Engineer: The target is the bacterial NADH-quinone oxidoreductase subunit NuoE: MTSATKNPLRKNAYRGDPLAEPPPPELAAILDHHRGQPDALITALEEIQRHYGYLGKLQLQYVARELAFPLARVYGVATFYNLFRFDPPGKHQVRVCRGTACHVNRSDEILRYLSEHLGIDVDETTADGEFTLQTVACMGACSLAPVVVVDDDTYGRMTPAEALQALGALELAEKGDGA

The starting design is a 70-residue minibinder: GDEEFDEELEEEFEELMKELVALFRRRYGEEDAERFRRRMRKIYERMRDDFGEEYTKEFIRELREFLRRQ

Where does it sit?

Analyst: Its second and third helices lie against a largely nonpolar patch on the target that includes L71, Y75, G76, T79, F80 and F86. Around that patch are the target's charged K57, R73, D87, D121 and E124. Every structure and binding effect here is computed, not measured.

Engineer: The first step replaces two binder residues, K42R/L63V. What happens?

Analyst: The model rates it more likely to bind, so it becomes the incumbent, the design that further edits build on. R42 keeps the lysine's salt bridge to target E124 and also rests against that residue. V63 only grazes target G76, where leucine sat snugly. Arginine's broader charged group may help, but the replacements are not separated.

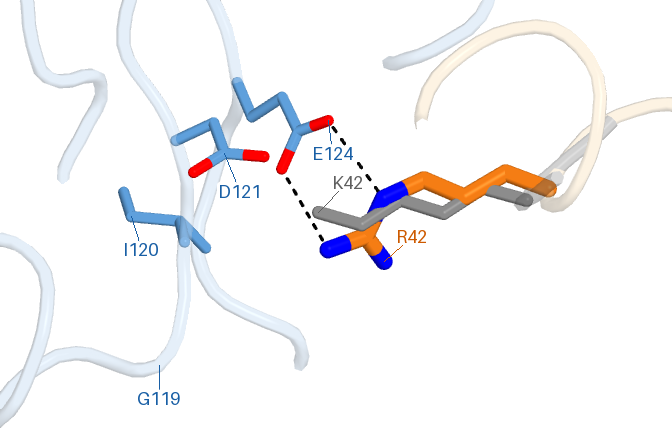
K42R near target D121 and E124, with the old side chain gray, the new one orange and target residues blue. Only one of the repeated predictions is pictured each time, with dashes for its possible hydrogen bonds; the text counts only contacts that most of the models share.

Engineer: What about I43V/D50G?

Analyst: Binding becomes far less likely, by the model, which finds no reliable placement. I43 lay against target T79 and F86, and D50 paired with target K57. Valine shortens a nonpolar contact, while glycine removes a charge and tends to loosen a helix. Either could be responsible.

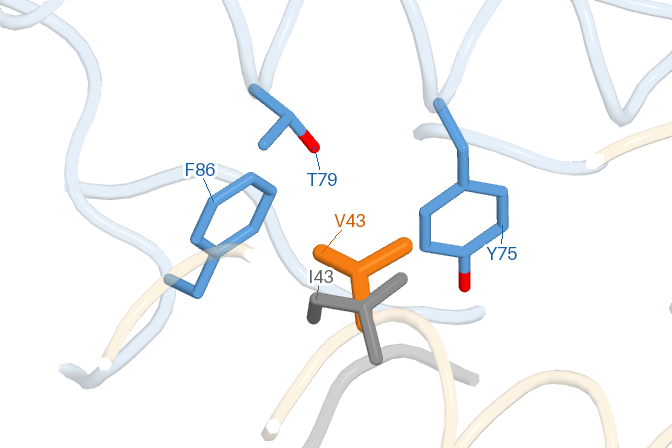
I43V beside target Y75, T79 and F86.

Engineer: And L20M/M47W/Y55A?

Analyst: That is predicted to be less likely to bind. W47 extends from target Y75 to L71 and A72, M20 settles against target F80, and A55 gives up a faint contact. But the binder moves, and its R39 and D50 lose contacts with target T79 and K57, respectively. The added bulk may come at the expense of the existing fit.

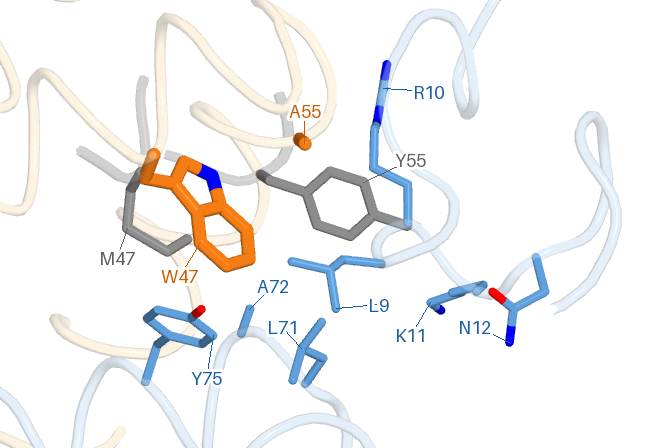
M47W/Y55A with target L71, A72 and Y75.

Engineer: How does R39K/F59W fare?

Analyst: It is more likely to bind, by the model, and takes over as incumbent. Like the phenylalanine, W59 covers target Y75 and T79, but it adds a hydrogen bond to T79, for which an indole NH is well suited. K39 trades arginine's hydrogen bonds to the target backbone for one to N82. Tryptophan is a plausible source of the gain, though it is not isolated.

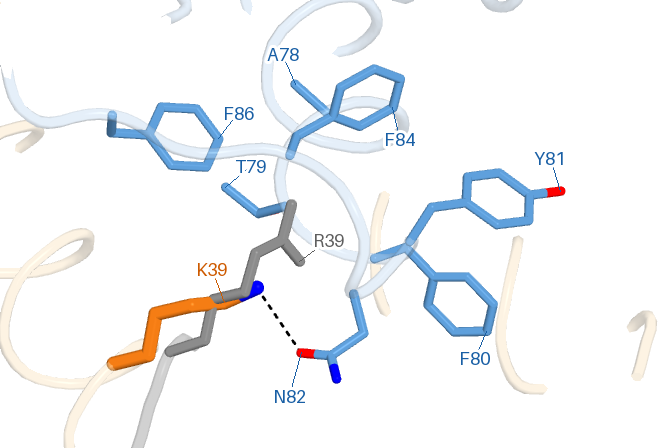
R39K among target A78, T79, Y81, N82 and F84.

Engineer: What comes of L20F/Y55R/E58D?

Analyst: The prediction drops to less likely to bind. In the incumbent, Y55 leans on target R15 and hydrogen-bonds to its backbone, whereas R55 merely brushes target L71 and A72. F20 still meets target F80, and position 58 stays marginal. Losing the tyrosine's contacts or adding a charge there might matter, but the cause is unclear.

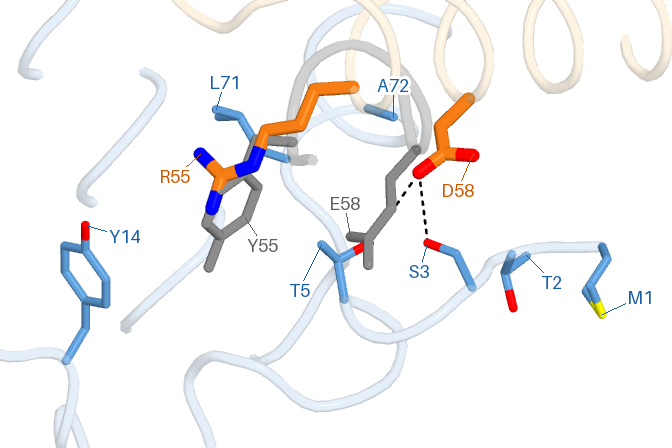
Y55R/E58D near target Y14, L71 and A72.

Engineer: Take M40N/R46P/E62L.

Analyst: The model makes it much less likely to bind. The salt bridges from R46 to target D87 and from E62 to target R73 disappear, and N40 has little of methionine's contact with target T79. L62 finds target G76, V77 and F80, but in a displaced binder whose D50 also lets go of target K57. Proline probably distorts the second helix as well.

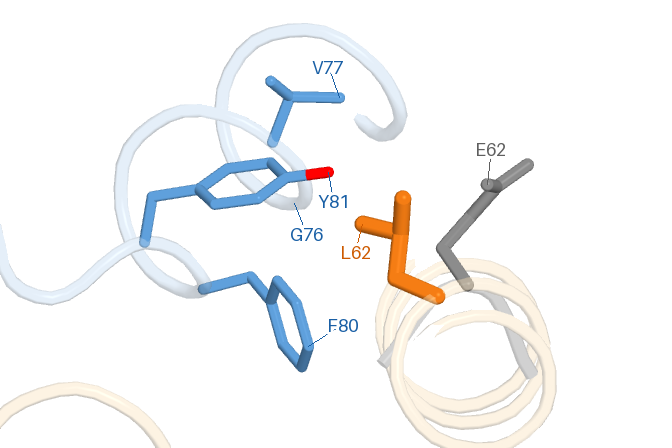
E62L by target G76, V77 and F80, with the old binder laid onto the new pose.

Engineer: What does R38L/K39Y/F51V do?

Analyst: It leaves the design far less likely to bind, with no dependable complex predicted. R38 formed a salt bridge with target D121, and K39 a hydrogen bond with target N82. F51 nestled among target K57, Q61, L71 and Y75, a space valine is probably too small to fill. The loss cannot be divided among them.

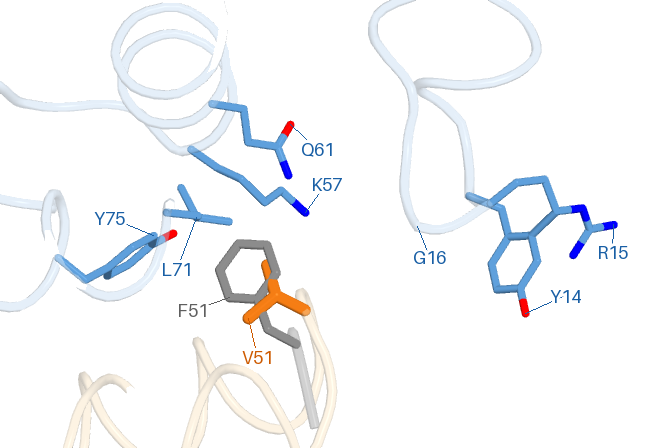
F51V amid target K57, Q61, L71 and Y75.

Engineer: And F36Y/E58A?

Analyst: By the model, it is about as likely to bind as the incumbent, which stays. Y36 hydrogen-bonds to the target backbone at T79 and F80, in a region the phenylalanine hardly reached. Position 58 skims target A72 either way. The new hydrogen bonds bring no evident gain, perhaps because the polar groups give up water to form them.

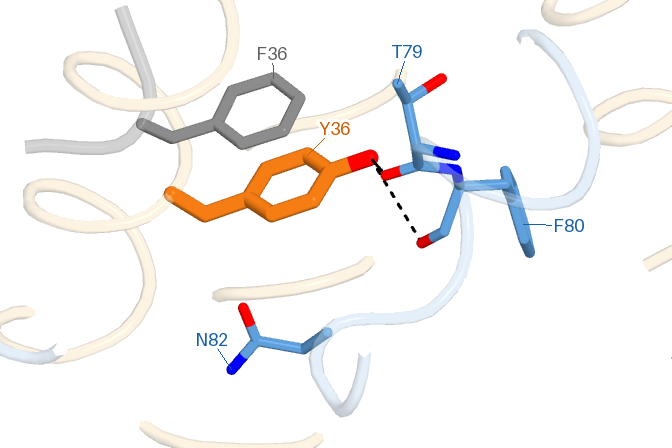
F36Y next to target T79, F80 and N82.

Engineer: How about R42M/F51I/Q70Y?

Analyst: Predicted binding is much less likely, and the binder's position is uncertain. Methionine cannot keep the salt bridge to target E124, and isoleucine lacks the flat ring that F51 set against target L71 and Y75. Tyrosine also enlarges a residue that already touched target F80. Any of these could contribute.

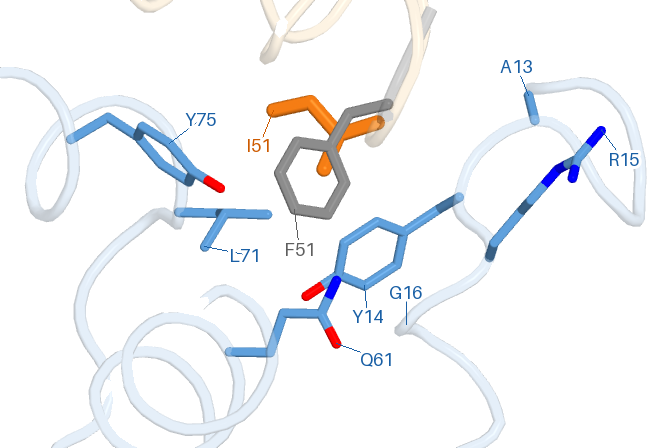
F51I near target Q61, L71 and Y75.

Engineer: What happens with E58A/L67F?

Analyst: It comes out less likely to bind in the model. F67 makes fuller contact with target F80 than leucine did, but the binder's L20 loses its own contact there. Since E58A was part of a neutral step, suspicion falls on F67, which may simply crowd out a neighbor.

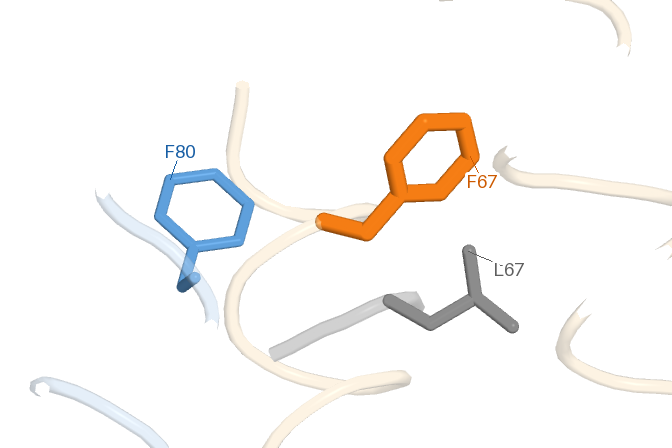
L67F beside target F80.

Engineer: And K39Y/M47A/F51L?

Analyst: The model finds this far less likely to bind and cannot place it with confidence. M47 and F51 both lay against target Y75, and both shrink, while K39's hydrogen bond to target N82 is put at risk. Valine, isoleucine and leucine at 51 have all accompanied large losses. That suggests a need for the ring, although other replacements were always present.

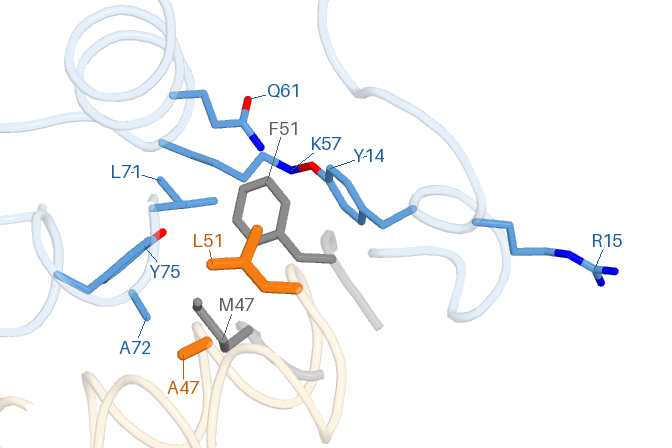
F51L/M47A with target K57, L71 and Y75.

Engineer: What is the result of R38H/R42H?

Analyst: It is less likely to bind, according to the model. The salt bridges to target D121 and E124 both go: H38 holds no lasting contact, and H42 only just reaches E124. Histidine is shorter than arginine and mostly uncharged at neutral pH, so it probably serves this acidic edge poorly.

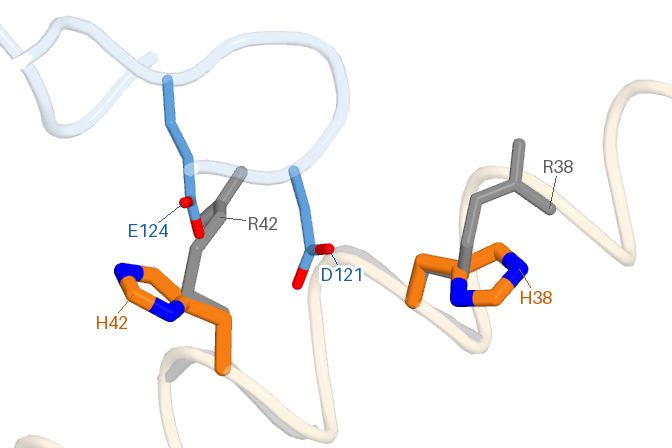
R42H/R38H by target D121 and E124, with the old binder laid onto the new pose.

Engineer: Consider E58A/W59H.

Analyst: The modelled chance of binding falls sharply, and no trustworthy pose emerges. With E58A apparently tolerated earlier, W59H is the likelier cause. Histidine can hydrogen-bond, but it offers much less nonpolar surface to target Y75 and T79 than tryptophan or the original phenylalanine.

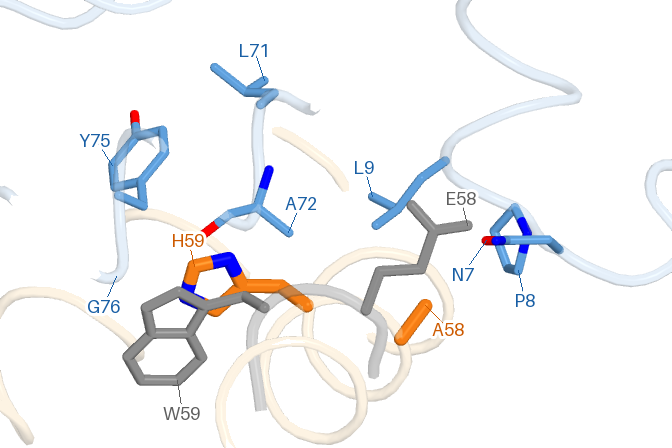
W59H/E58A near target A72, Y75 and G76.

Engineer: What about E31Q/E62G?

Analyst: This one is far less likely to bind, by the model, with no convincing arrangement of the complex. E31 had paired with target R112, and E62 with target R73 while also resting on A72. Both charges vanish, and glycine may weaken the third helix besides.

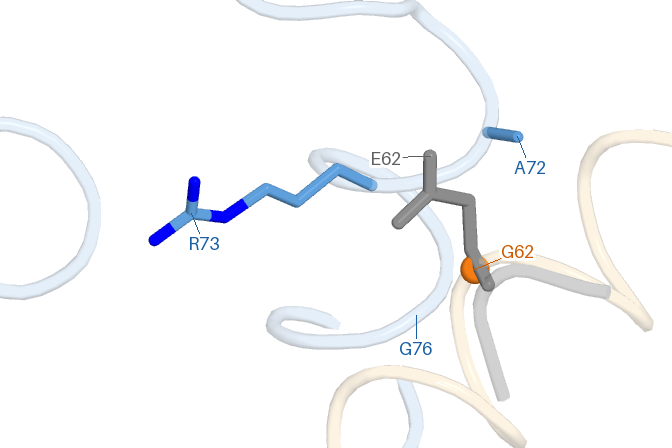
E62G by target A72, R73 and G76.

Engineer: How does R46Q/L67Y compare?

Analyst: The prediction is that it is much less likely to bind. Q46 loses the salt bridge to target D87 and only brushes target Y75. Y67 lies against target F80, as F67 did in a smaller setback. The lost charge may account for the difference, though tyrosine's hydroxyl could also play a part.

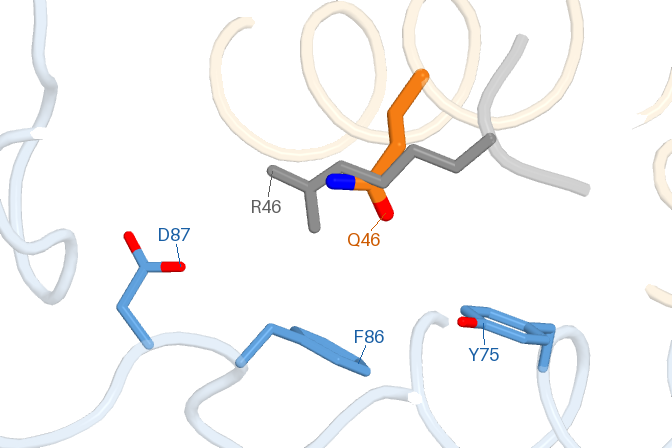
R46Q near target Y75, F86 and D87.

Engineer: And M40L/R42N?

Analyst: Binding is less likely, by the model. L40 retains only a trace of methionine's contact with target T79, and the short, neutral N42 no longer engages target E124. A new hydrogen bond from K39 to the backbone of target N82 does not make up the loss. Reach seems useful at both replaced positions.

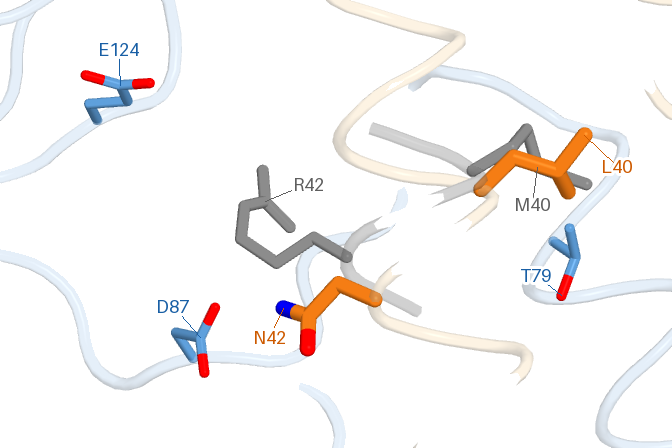
R42N/M40L with target T79, D87 and E124.

Engineer: What does R35M/R38Y give?

Analyst: It gives a design the model considers less likely to bind. R35 rested on target V122, whereas M35 only grazes target T135. Y38 makes no stable contact in place of the salt bridge to target D121, which suggests that size alone is no substitute for charge.

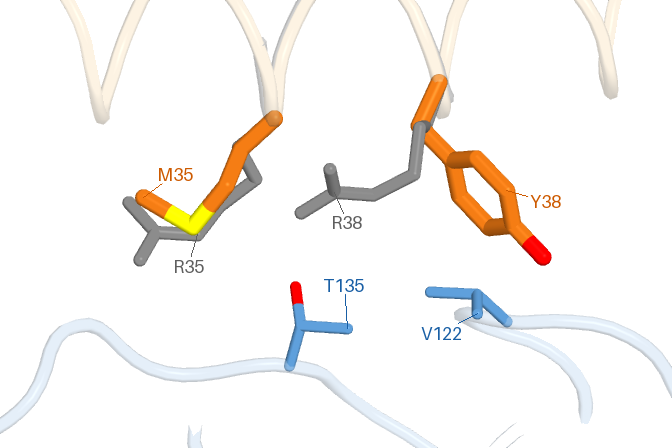
R35M/R38Y by target V122 and T135, with the old binder laid onto the new pose.

Engineer: How does F24I/Y55V/F66L fare?

Analyst: By the model, it is more likely to bind, and it becomes the incumbent. L66 keeps the ring's contacts with target G76, V77 and F80, and K39 gains a hydrogen bond to the backbone of target T79. Yet I24 gives up target N82 and V55 gives up target R15, so neither contact looks essential. The contacts do not clearly explain the gain.

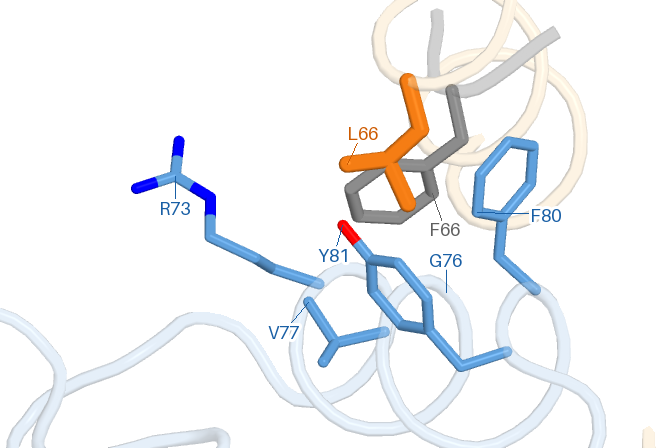
F66L against target G76, V77 and F80.

Engineer: Which design is best overall?

Analyst: That one, carrying F24I/R39K/K42R/Y55V/F59W/L63V/F66L. It is predicted to be far more likely to bind than the start, with a confidently modelled interface. Its sequence is: GDEEFDEELEEEFEELMKELVALIRRRYGEEDAERFRRKMRRIYERMRDDFGEEVTKEWIREVRELLRRQ

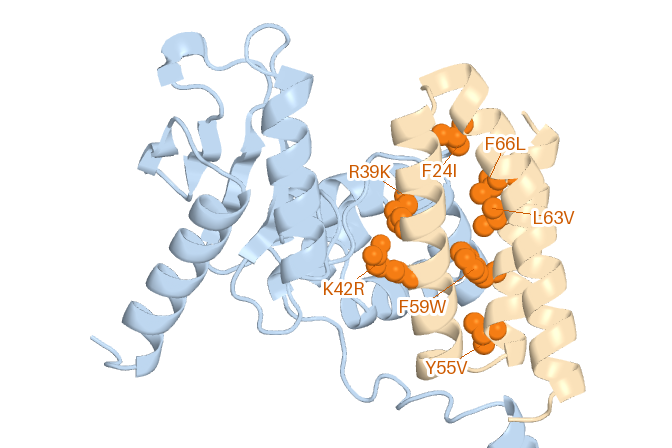
The whole final complex, with the target pale blue, the binder pale orange and side chains that differ from the start as orange spheres.

Engineer: So what does this target want from a binder?

Analyst: The predictions favor a nonpolar center ringed by matched charges, though the evidence comes from combined replacements. In the center, they favor large aromatics at binder positions 51 and 59: phenylalanine by target L71 and Y75, and tryptophan over Y75 and T79. The binder's M40, I43 and M47 supply nonpolar contact around target T79, F86 and Y75, and leucine suffices at 66, facing target G76, V77 and F80.

At the rim, they favor arginines at binder positions 38, 42 and 46, opposite target D121, E124 and D87. Acidic residues suit positions 50 and 62, opposite target K57 and R73.

They argue against neutralizing those charges, shrinking the side chains at 51 and 59, or putting glycine or proline into the contact helices. Aromatics at 67 also fare poorly, even though they add contact with target F80.